Student: The target is an archaeal Roadblock/LAMTOR2 domain-containing protein, or possibly one domain of it: MLERLMGALCAVPGVEQSYIIDDLGTIISSVGDVGFIPSTSMLGLIVNQATESAKVTGIGIVEEIWLEGEKRTIIDRLRTDLLLILEGRGGQLGRWRYAIESCRESVESLC

The starting antibody Fv is: VH: EVHLVESGGALVKPGGSLKLSCAASGFTFRKYPMSWVRQTPDKRLEWVATILSGGSPTYYPDSVKGQFTISRDNAKNTLYLQMSSLKSEDTAMYYCSIYTKYGLDYWGQGTSVTVSS VL: DVLMTQTPLSLPVSLGDQASISCKSSQSLLRSNGSSSLEWYLQKPGQSPKLLVYKASNRLSGVPDRFSGSGSGTDFTLKISRVEAEDLGTYYCFQTSIYTDAFGGGTKLEIK

Where is the site?

Tutor: It spans helical residues of the target, including E3, R4, L5 and a stretch from S102 to L110, the strand from I28 to V31, and the terminal M1 and C111. All structures and binding changes here are computed, not observed. Antibody residues carry HC for heavy chain or LC for light chain, numbered sequentially along each; unprefixed residues are the target's.

Student: Might LC T96F, in CDR-L3, be expected to bind more poorly than the start?

Tutor: Yes, poorer binding is expected. A small polar side chain becomes a bulky ring, but neither design settles reliably on the target, so contacts cannot say why.

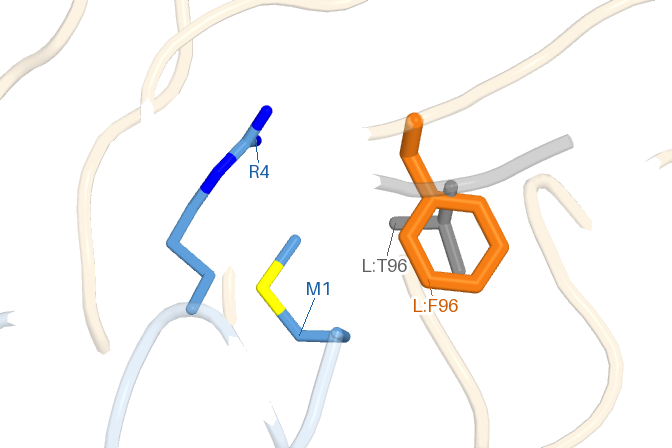
LC T96F near target M1 and R4, with the old side chain gray, the new one orange and target residues blue. These views use one predicted model apiece and draw its polar contacts as dashes; the text follows the consensus of the predictions, so the two can differ.

Student: Are HC R30K, HC T50V and LC S37Y together expected to enhance or reduce affinity?

Tutor: They are expected to reduce it. The mutations fall in CDR-H1, CDR-H2 and CDR-L1. The placement stays uncertain, and none can be blamed individually.

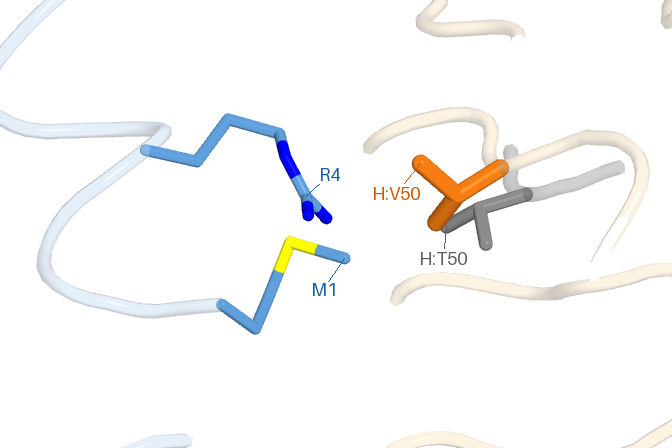
HC T50V with target M1 and R4.

Student: Is LC T96S a predicted improvement or regression?

Tutor: Neither; it performs on par, still without a trustworthy pose. This position may tolerate a small hydroxyl side chain more readily than a ring.

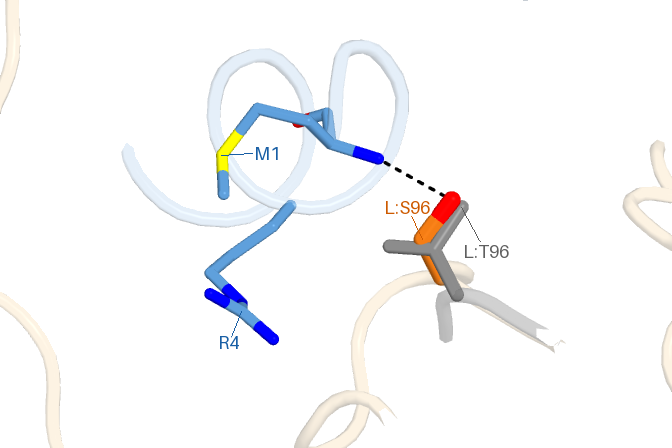
LC T96S with target M1 and R4.

Student: How does HC S53M, in CDR-H2, affect the computed favourability of binding?

Tutor: It goes down. Methionine trades a hydroxyl for a longer, greasy chain, though there is no dependable binding geometry to explain the loss.

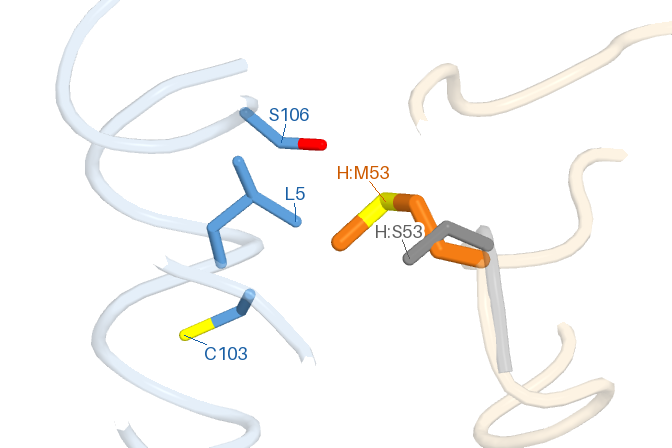
HC S53M with target L5, C103 and S106, the old binder laid onto the new pose.

Student: What is the predicted binding consequence of HC K31R, in CDR-H1?

Tutor: Enhanced binding, making this the best design so far. A credible pose emerges, with the backbone of HC R31 hydrogen-bonding to S109. Arginine keeps lysine's charge but spreads it over a broader group, which may suit this polar, acidic helix.

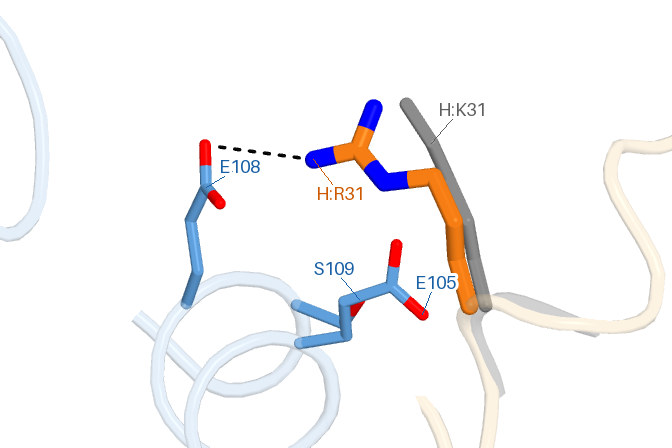
HC K31R with target E105, E108 and S109.

Student: How should HC S53N rank against that design in predicted binding?

Tutor: Level with it, so it is not kept. Serine hydrogen-bonds to S106; asparagine does likewise and also rests against it, with no evident gain.

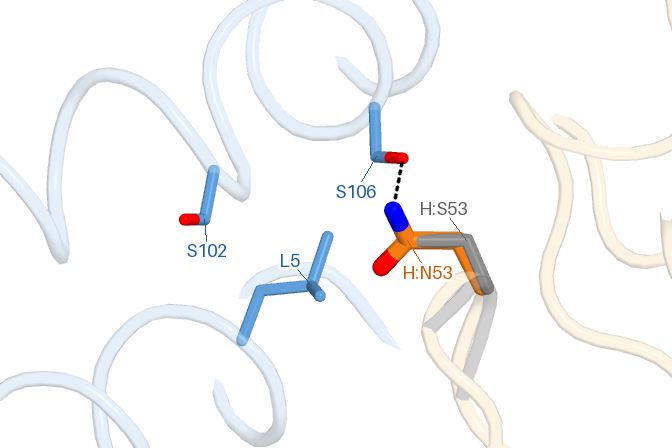
HC S53N with target L5, S102 and S106, the old binder laid onto the new pose.

Student: Might HC D105G, in CDR-H3, be expected to bind more poorly?

Tutor: No; it should bind far better, and it is carried forward. Neither aspartate nor glycine touches the target consistently. Elsewhere, however, HC R31 gains a hydrogen bond to S109, and LC I98 now packs against E3 and V31. The effect seems indirect: removing a charge or freeing the backbone may help the loops settle.

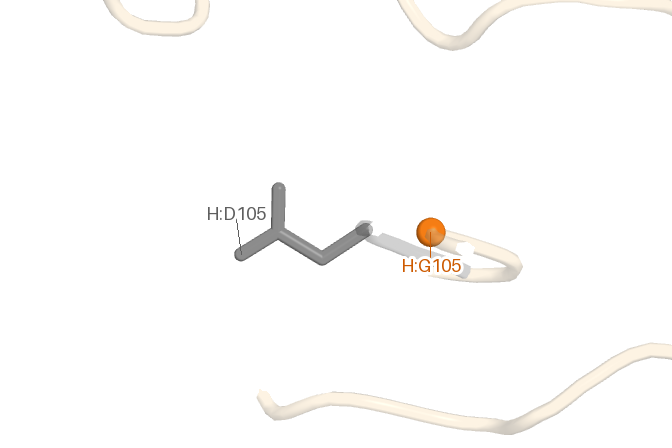
HC D105G, with no target residue close enough to draw.

Student: Is HC L52A, in CDR-H2, expected to enhance or reduce affinity?

Tutor: It is expected to reduce it greatly. Leucine lies against R4 and L5, and with alanine the pose becomes unreliable. A methyl group is probably too short to cover that surface.

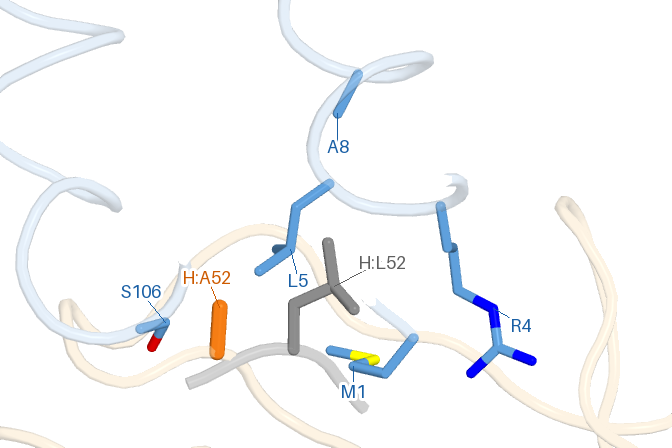
HC L52A with target M1, R4, L5, A8 and S106.

Student: In predicted binding, is HC P33A an improvement or a regression?

Tutor: A large regression. This CDR-H1 proline nestles against M1 and L110. Alanine keeps M1 but loses L110, and a hydrogen bond from HC R31 to S109 disappears. The ring plausibly both fills a hydrophobic space and braces the loop.

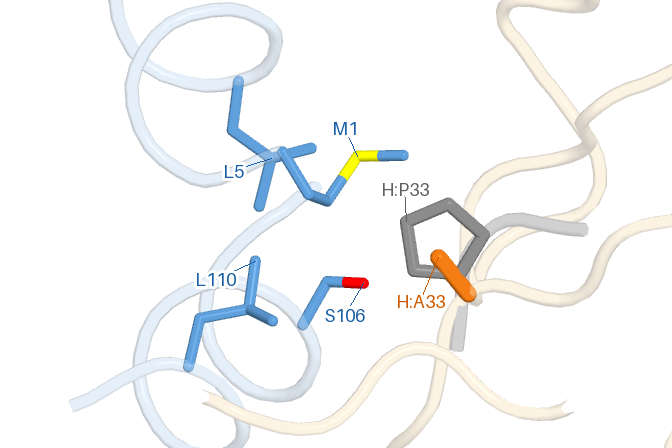
HC P33A with target M1, L5, S106 and L110.

Student: How do HC R30Y and HC R31H together affect the computed favourability of binding?

Tutor: It falls. Both arginines form salt bridges with E105. Tyrosine makes no lasting contact; histidine keeps the packing against E105 and a backbone hydrogen bond to S106, but loses the salt bridge and the bond to S109. LC Y99 also loses its backbone bond to R4. Lost charge pairing is a likely cause, though the mutations cannot be separated.

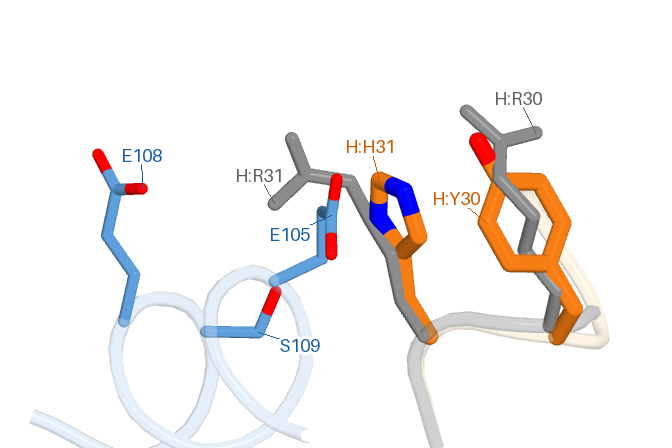
HC R30Y and HC R31H with target E105, E108 and S109.

Student: What binding consequence is predicted for HC Y32K?

Tutor: Sharply reduced binding. This CDR-H1 tyrosine leans on S109, and with lysine no convincing pose remains. A flexible, charged chain probably cannot replace the ring's broad face, even beside an acidic helix.

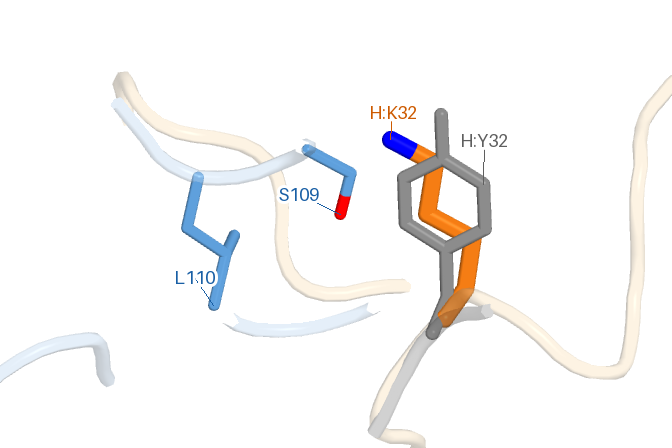
HC Y32K with target S109 and L110.

Student: Where should LC I98L with LC T100S rank against the best design so far?

Tutor: Above it in predicted binding, so both are kept. These CDR-L3 positions retain their backbone hydrogen bonds to R4, and leucine covers E3 and V31 as isoleucine does. HC K101 gains contact with C111, while HC L52 loses its packing on R4 and LC Y99 its backbone bond there. Both mutations remove branching next to the backbone, perhaps easing the loop's fit, but these mixed contacts do not clearly explain the gain.

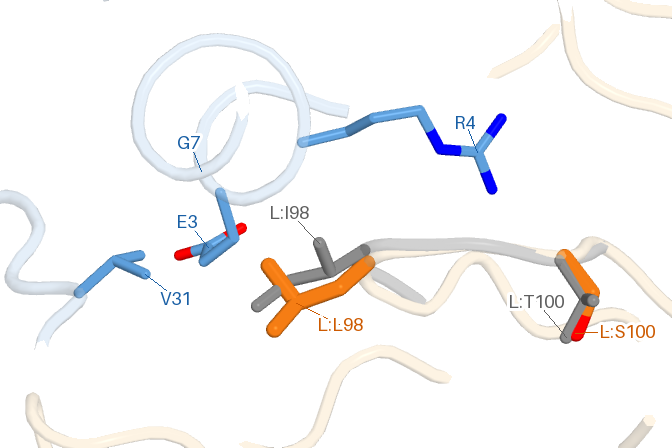
LC I98L and LC T100S with target E3, R4, G7 and V31.

Student: Might the variant combining HC S53N, HC G55D and LC Y99T be expected to bind more poorly?

Tutor: No; it should bind better, and all three are carried forward. HC N53 exchanges serine's hydrogen bond to S106 for one to the backbone of S102, while resting on S106. HC position 55 has no stable contact before or after, and LC position 99 only grazes R4 either way. HC P33 now reaches L5, and HC L52 regains R4. HC S53N alone is neutral in the earlier design, so we cannot credit it specifically.

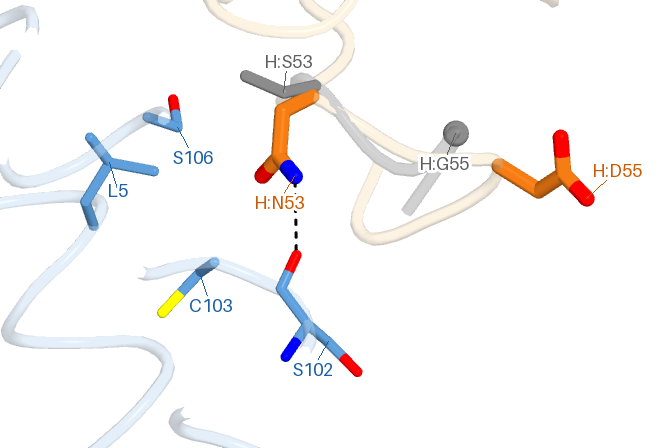
HC S53N and HC G55D with target L5, S102, C103 and S106.

Student: Is HC L52Q expected to enhance or reduce affinity?

Tutor: A large reduction is expected. Glutamine keeps leucine's contact with L5 but loses R4. CDR-H1 loosens too: HC R31 loses its bond to the E105 backbone, HC Y32 leaves L110, and HC P33 leaves L5. Together with alanine, this suggests the position needs both bulk and nonpolar character.

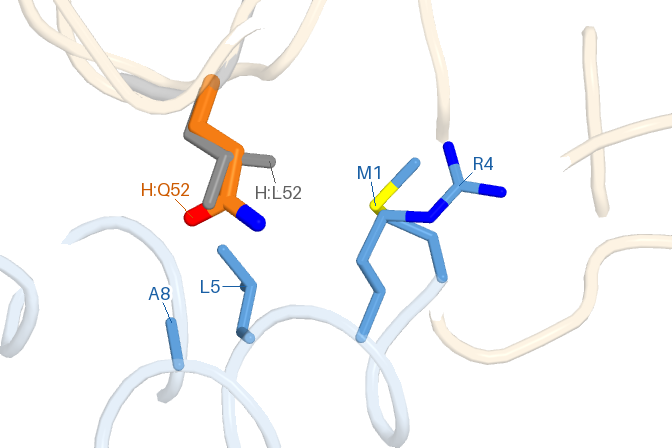
HC L52Q with target M1, R4, L5 and A8.

Student: Is LC L98F a predicted improvement or regression in binding?

Tutor: A regression. Phenylalanine keeps leucine's packing against E3 and V31 and the backbone bond to R4, so the contacts do not explain it. The rigid ring may simply fit less comfortably.

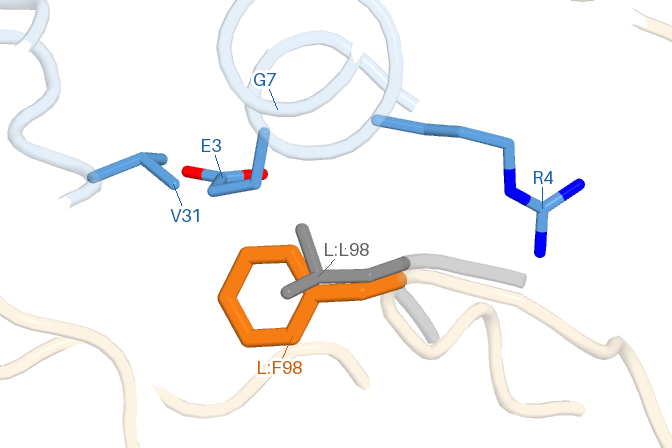
LC L98F with target E3, R4, G7 and V31.

Student: How does LC S36N, in CDR-L1, affect the computed favourability of binding?

Tutor: It is essentially unaffected, and the mutation is not retained. Neither side chain engages the target persistently. Nearby LC N33 gains contact with I28, without apparent benefit.

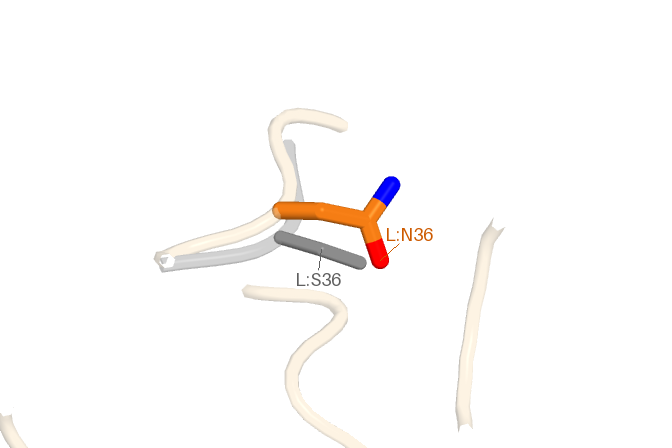
LC S36N, with no target residue close enough to draw.

Student: Which design is best overall?

Tutor: The one carrying HC K31R, HC S53N, HC G55D, HC D105G, LC I98L, LC Y99T and LC T100S. It has a confidently modelled interface and is predicted to bind far better than the start: VH: EVHLVESGGALVKPGGSLKLSCAASGFTFRRYPMSWVRQTPDKRLEWVATILNGDSPTYYPDSVKGQFTISRDNAKNTLYLQMSSLKSEDTAMYYCSIYTKYGLGYWGQGTSVTVSS VL: DVLMTQTPLSLPVSLGDQASISCKSSQSLLRSNGSSSLEWYLQKPGQSPKLLVYKASNRLSGVPDRFSGSGSGTDFTLKISRVEAEDLGTYYCFQTSLTSDAFGGGTKLEIK

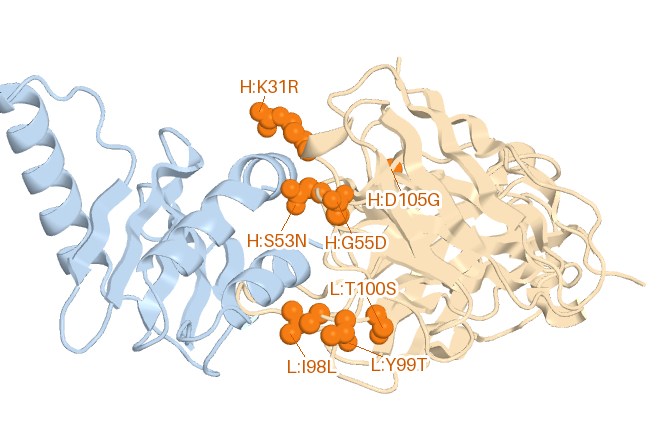
The whole final complex, with the target pale blue, the binder pale orange and side chains that differ from the start as orange spheres.

Student: What does this target want from a binder?

Tutor: The predictions favor a nonpolar core with complementary charges around it. HC P33 and HC L52 cover M1, L5, L110 and the side of R4, while the HC Y32 ring lies over S109 and L110. Arginines at HC 30 and HC 31 pair with E105, the latter also with E108, and a small polar residue at HC 53 suits S106.

On the light chain, they favor aliphatic leucine at LC 98 against E3 and V31. The CDR-L3 backbone holds R4, as does a salt bridge from LC D101, though that residue is never varied. Glycine at HC 105 is strongly preferred to aspartate despite making no steady contact.

They disfavor shrinking HC L52 or HC P33, making HC L52 polar, replacing HC Y32 with lysine, and giving up the CDR-H1 arginine pair. Extra hydrophobic bulk is no shortcut either: phenylalanine at LC 96 or LC 98 and methionine at HC 53 are each predicted to weaken binding.